Side-chain changes in a nanobody against a helix-turn-helix protein

A leucine stood out on one helix of the target, a hydrophobic side chain in a site otherwise made largely of polar and charged residues. The target was a helix-turn-helix domain protein from Betaproteobacteria, and the binder was a 122-residue nanobody.

Target sequence: MKDKKLPTKMFGAVLQELRLQQALTQDQLAERADTERSHISALERAEKGPSLATIFSLADALKIPAGDLMTLVEQRLKTHRS

Starting nanobody: QVQLQESGGGLVQAGGSLRLSCTTSGFTDGISNVSWFRQAPGEEREFVGAINLQPGITYYADSVKGRFTISRDNAKNTFYLQMNSLKTEDTAVYYCAAHERLSGLGGDRLYWGQGTQVTVSS

In silico complex, binder last:
């Protein structure tokens, strides 16, 4: 598989981890983020990458700054690439 | 339906150890994650740690890293929280929770145990 999908995969993993840490179902996170559960599912499975607007919506729904969310994604990328 | 029951709570002195169990029953093939949370009186529920069952990775809150370990006994559908080097700040009701991934269209369900009290005395 191409390395080009790695950021999308790490975003999905971080999203799922944060969601589970808050004891949320995919439906509950989708409701908070004003989106569809199918969109959350696709993001977590890395079938789709998030738009910038989606990143900010999800960060708000998870009650963390968007920068912190992306820092976690970057940290997963560093660990995975090393 | 998935049902969860915690056990193993009690009174322990600071510096001591305690092992909690979370026994699962019902239809368990769809469980994708088992997590531990805790709640002290007057405080919000706090994440402690979790095991993702595919691929079996554990992760923990910073406040318990290096002291707590999650494991599974496949033969008994039981998940453990081993708590070492306990501090008075660890005093709380501990809950296990399980996410069940629904087949087909995706989605999941969340199940909770009823909780077990852990009290750490100085």
């Amino acid at each position: 598989m191409k390395d080009k999908k790695l950021p999308t995969k790490m975003f999905g993993a971080v999203l799922q981890e944060l969601r589970l840490q808050q004891a949320l179902t995919q439906d509950q996170l989708a409701e908070r983020a004003d989106t569809e559960r199918s969109h959350i599912s696709a993001l977590e499975r890395a079938e789709k990458g998030p738009s910038l607007a989606t990143i900010f919506s999800l960060a708000d729904a998870l009650k963390i700054p968007a920068g912190d969310l992306m820092t976690l994604v970057e940290q997963r990328l560093k660990t995975h690439r090393s | 339906q998935v049902q969860l029951q915690e056990s193993g709570g009690g009174l322990v002195q600071a510096g001591g150890s305690l092992r909690l169990s979370c026994t699962t029953s019902g239809f368990t093939d769809g469980i994708s994650n088992v997590s531990w949370f805790r709640q002290a009186p007057g405080e919000e529920r706090e994440f402690v740690g979790a095991i993702n069952l595919q691929p079996g990775i554990t992760y923990y809150a910073d406040s318990v890293k290096g002291r707590f370990t999650i494991s599974r006994d496949n033969a008994k559908n039981t998940f453990y929280l081993q708590m070492n080097s306990l501090k008075t700040e660890d005093t709380a009701v501990y809950y296990c929770a399980a996410h069940e991934r629904l087949s087909g269209l995706g989605g999941d369900r969340l199940y909770w145990g009823q909780g077990t009290q852990v009290t750490v005395s100085s």

All structures and outcomes described here were computed from models of the interface, and none was measured. Numbering runs sequentially along each chain, without an antibody scheme.

In the starting model, that leucine, target L20, lay against binder N33 in CDR1 and H99 in CDR3, two of the three variable loops. In CDR2, binder Y59 rested on target E17. The nanobody's framework also took part: its F37 and F47 met target Q21, while its F37 and W112 joined L110 of CDR3 around target A23. Binder D108, also in CDR3, formed a salt bridge with target R19, leaned on target T25 and hydrogen-bonded to the backbone of target Q26.

The first variant, D108H, was predicted to be neutral. The histidine kept none of the aspartate's contacts and found no lasting partner, and the nanobody docked differently. The unchanged outcome therefore compared two arrangements, and did not show that histidine could do the aspartate's job.

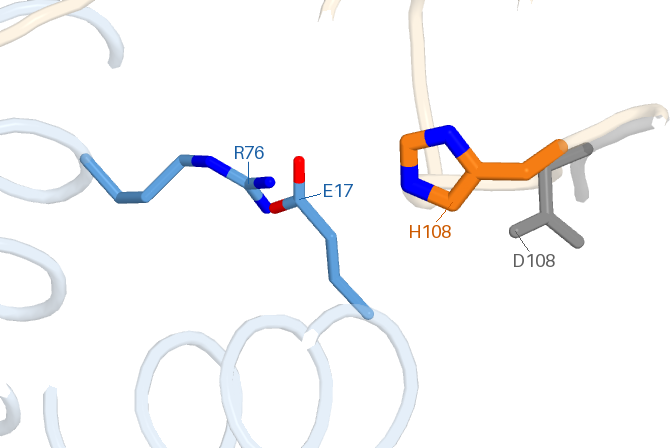
D108H is shown near target E17 and R76, with the old binder overlaid on the new pose, the old side chain gray, the new one orange and target residues blue. Throughout, dashed lines are the polar contacts of just the one model drawn; the description keeps to bonds found in a majority of the models.

D108S, also made from the start, left computed binding about level. The short, uncharged serine had no stable contact with the target, and again the binder took another pose.

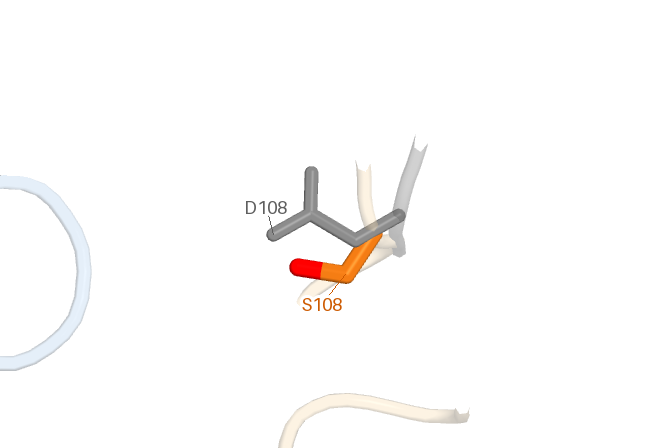
D108S is overlaid in the new pose, with no target residue near enough to draw.

With D108Q, no appreciable change in affinity was expected. In an altered pose, the glutamine hydrogen-bonded to target Q16 and lay against target L20, in place of the aspartate's partners. Repositioning may have offset the loss of the aspartate in all three variants. The start remained the best design so far.

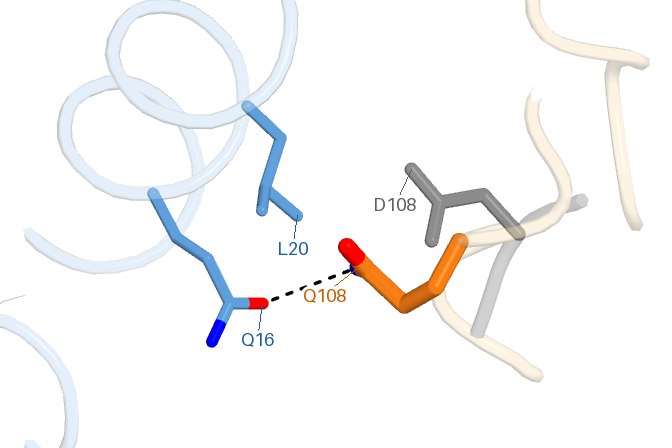
D108Q is overlaid in the new pose beside target Q16 and L20.

P55L, in CDR2, was predicted to improve binding. The proline had made no persistent contact, and the leucine only grazed target E44, but the interface shifted elsewhere. Binder F47 gained contact with target L20, binder N52 met target Q16, and binder Y59 hydrogen-bonded to the backbone of target A13. Meanwhile binder H99 left target L20, and the backbone of binder L105 lost a hydrogen bond to target R37. Proline restricts the backbone, so its removal may have let CDR2 settle against the helix. This variant became the best design so far.

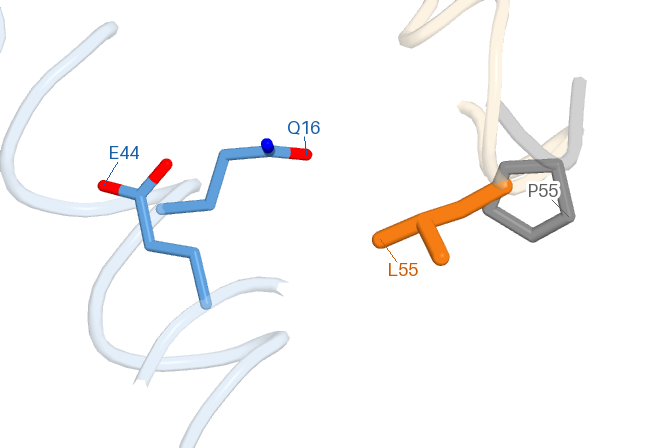
P55L is overlaid in the new pose near target Q16 and E44.

On the P55L background, D108S was predicted to impair binding severely. Here the aspartate had rested against target T25 and Q26 and bonded to the latter's backbone. With serine, the nanobody could not be placed reliably. A change tolerated in one background can thus be costly in another.

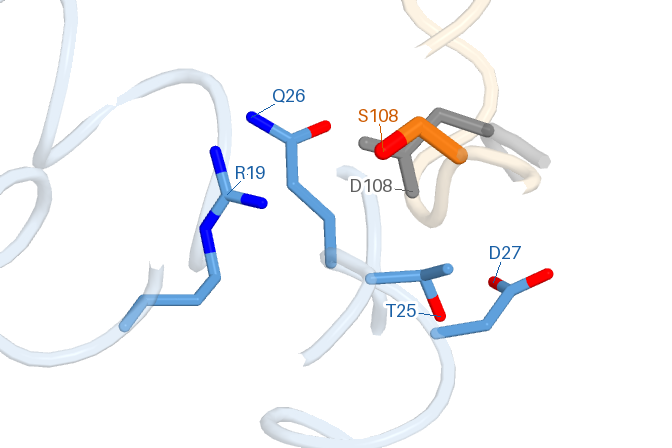
D108S is overlaid on the earlier pose with target R19, T25, Q26 and D27.

D108N sent computed binding far down. Asparagine is nearly the same shape as aspartate, yet no dependable complex emerged to preserve the contacts with target T25 and Q26. It replaces one oxygen with an NH2 group and removes the charge, which suggested that the carboxylate itself mattered, perhaps as a strong acceptor for backbone NH groups.

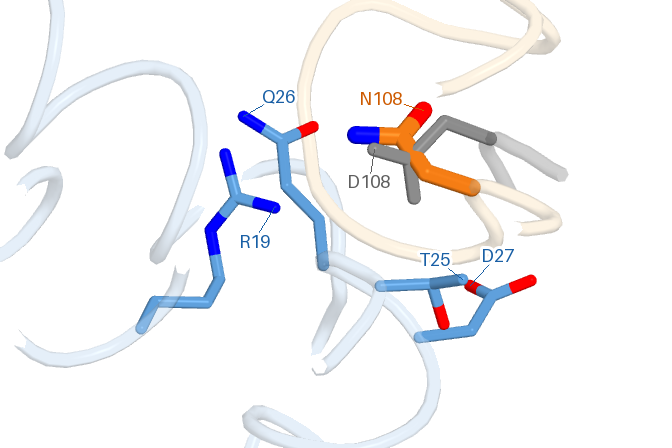
D108N is superimposed on the earlier pose beside target R19, T25, Q26 and D27.

L110G, in CDR3, was predicted to be strongly deleterious. The leucine had covered target A23, and with glycine the docking became uncertain. An alanine offers only a methyl group, so the binder probably had to supply the hydrophobic bulk to bury it. Glycine may also have loosened the loop.

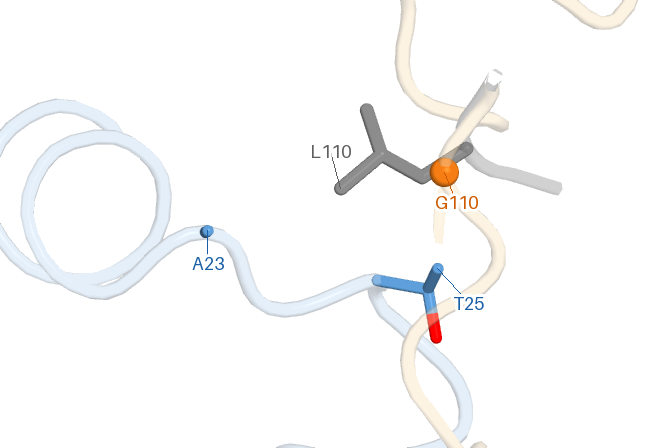
L110G is overlaid on the earlier pose with target A23 and T25.

L105S, in the same loop, was expected to enhance affinity. Neither the leucine in this background nor the serine touched the target consistently, so the contacts did not explain the gain. A polar residue may simply have suited a position outside the interface. The best design so far now carried P55L+L105S.

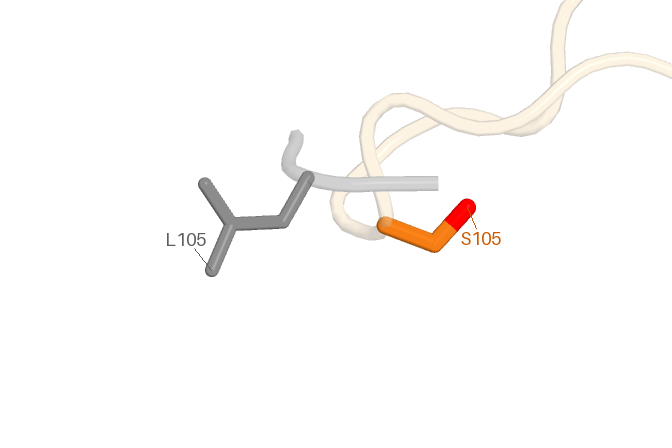
L105S is shown with no target residue within drawing range.

G107W, also in CDR3, was predicted to impair binding greatly. The glycine had just brushed target D27 and R37, and the tryptophan variant had no well-defined placement. There may have been too little room for an indole ring, or the loop may have needed a backbone shape that glycine adopts most easily.

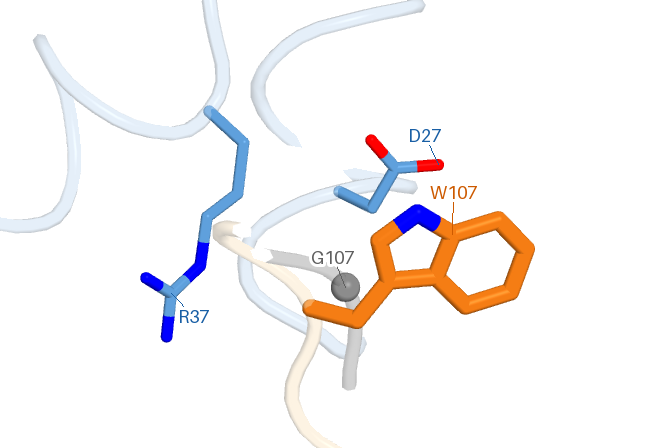
G107W is shown beside target D27 and R37.

After N52Y in CDR2, computed binding fell steeply. The asparagine had sat against target Q16 and hydrogen-bonded to it, whereas tyrosine yielded no trustworthy pose. Tyrosine can form hydrogen bonds too, but its hydroxyl lies beyond a rigid ring, probably too far out for so close a partner.

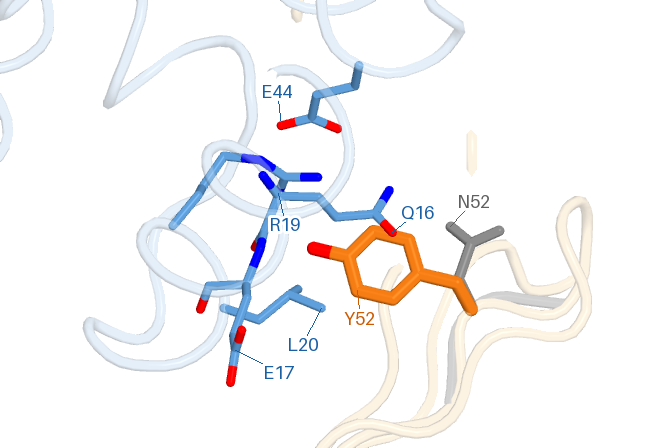
N52Y is overlaid on the earlier pose among target Q16, E17, R19, L20 and E44.

D108S, now added to P55L+L105S, was expected to reduce affinity sharply. The aspartate had lain against target T25 and Q26 and bonded to the backbones of target Q26 and D27, while its own backbone also bonded to that D27. Serine left the pose unresolved. These target residues sat where a loop entered a helix, and the free NH groups at a helix start favor a negative partner. That plausibly outweighed the repulsion between the two nearby aspartates.

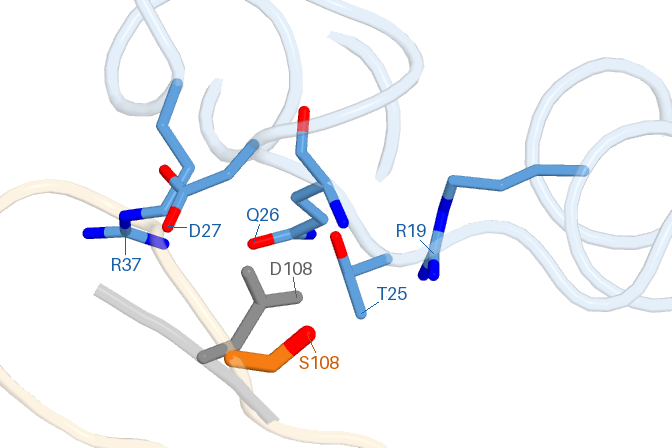
D108S is overlaid on the earlier pose with target R19, T25, Q26, D27 and R37.

G107Y was predicted to be highly deleterious. The glycine's light touch on target D27 and R37 gave way to an uncertain complex. Like tryptophan, tyrosine pointed to a need for little bulk or for backbone freedom, although no small replacement was tried that could separate the two.

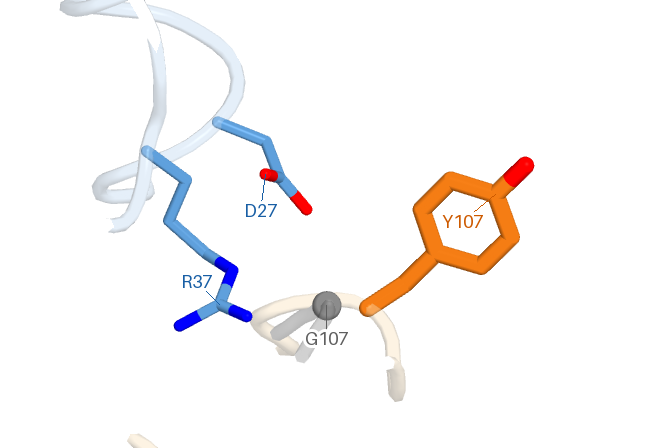
G107Y appears next to target D27 and R37.

With S35G, in CDR1, computed binding went down. The serine's marginal contact with target L20 disappeared, and binder H99 moved from target T25 to target L20. The serine may have mattered indirectly, by helping to hold its neighbors in place, and it was retained.

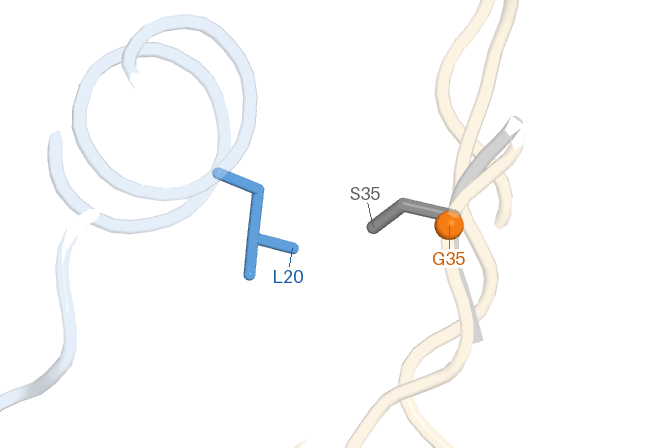
S35G is shown with target L20.

R109P, in CDR3, was expected to reduce affinity by a wide margin. The arginine had only skimmed target T25, yet the proline variant could not be docked with confidence. A backbone effect seemed likelier than the loss of so small a contact, since proline removes an NH and would constrain the chain between binder D108 and L110.

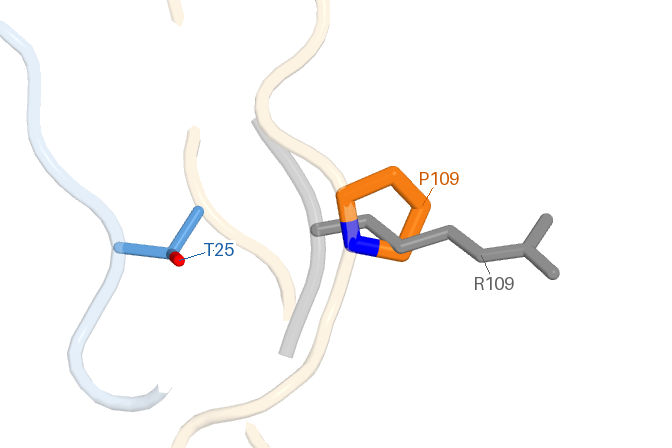
R109P is superimposed on the earlier pose near target T25.

D108L was predicted to impair binding badly. Leucine's side chain cannot hydrogen-bond, and the network with target T25, Q26 and D27 was lost. The binder adopted another pose, with the leucine against target E17 and L20, a contact that apparently made up for little.

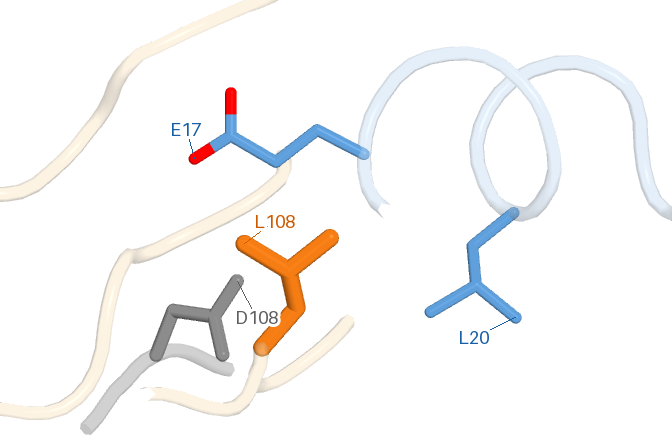
D108L is overlaid in the new pose beside target E17 and L20.

N52S was predicted to be beneficial. Serine gave up the asparagine's packing against target Q16 but kept a hydrogen bond to it, and binder L55 came to rest on target Q16 and R45. The smaller residue probably let the leucine approach without sacrificing the polar link. The change was carried forward, making N52S+P55L+L105S the best design so far.

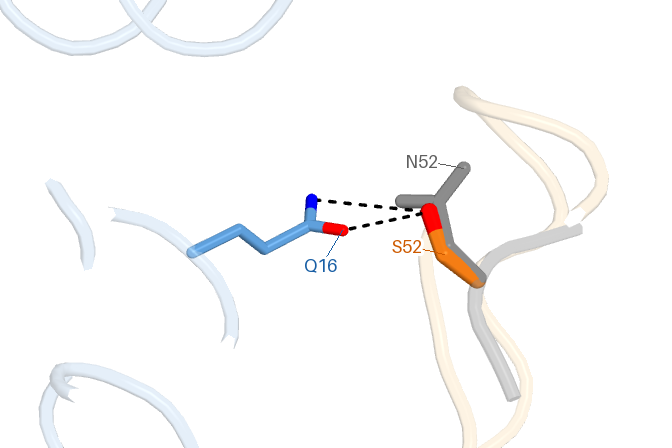
N52S is shown beside target Q16.

S52T brought computed binding down sharply. Threonine lost the serine's hydrogen bond and scarcely reached target Q16. Binder L55 parted from target Q16 and R45, and binder Q54 also left that arginine. Threonine adds only a methyl group, but it branches next to the backbone, which may have misdirected the hydroxyl and displaced the loop.

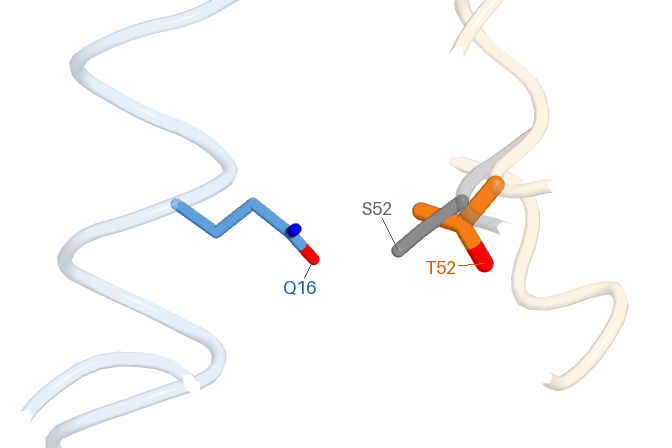
S52T appears with target Q16.

Y59K, in CDR2, was predicted to be severely deleterious. The tyrosine had stretched across target A13, Q16, E17 and L20, hydrogen-bonding to the alanine's backbone and to the glutamine. Lysine kept only the contact with target E17 and brought its positive charge near target R76, while binder L55 lost target R45. A flexible, charged chain seemed a poor substitute for a broad ring on this helix face.

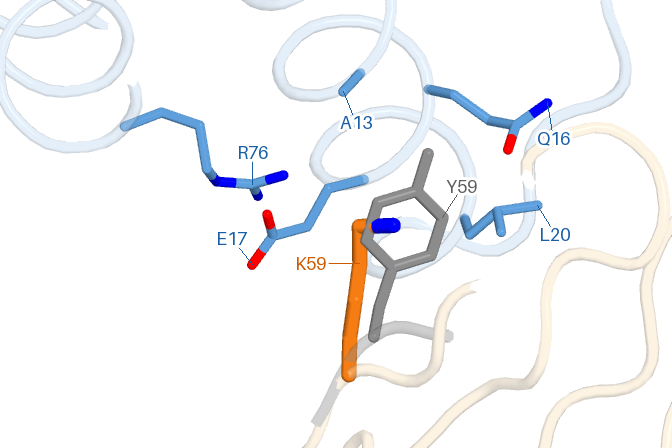
Y59K is shown among target A13, Q16, E17, L20 and R76.

The best design overall was N52S+P55L+L105S. It was predicted to bind far better than the start, and its interface was modelled with confidence.

Final nanobody: QVQLQESGGGLVQAGGSLRLSCTTSGFTDGISNVSWFRQAPGEEREFVGAISLQLGITYYADSVKGRFTISRDNAKNTFYLQMNSLKTEDTAVYYCAAHERLSGSGGDRLYWGQGTQVTVSS

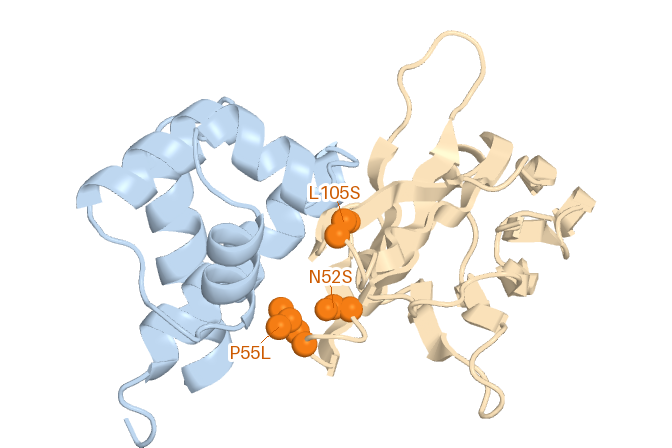
The whole final complex is shown with the target pale blue, the binder pale orange and the side chains changed by N52S+P55L+L105S as orange spheres.

Along the target helix bearing A13, Q16 and L20, the predictions favored a CDR2 with tyrosine at 59, a small, unbranched hydrogen-bonding residue at 52, and leucine over proline at 55, within reach of target Q16 and R45. At the helix start formed by target Q26 and D27, they favored aspartate at binder 108 once P55L was present. Around target A23 they favored hydrophobic bulk at binder 110. Binder N33, F37, F47 and W112 completed the cover over target L20, Q21 and A23, although they were never varied.

At the margins, the predictions favored serine at binder 35 and 105 and glycine at 107. They disfavored aromatic rings at binder 52 or 107, threonine at 52, lysine at 59, proline at 109 and glycine at 35 or 110. In the improved backgrounds they also disfavored every replacement tried for binder D108, even one as similar as asparagine.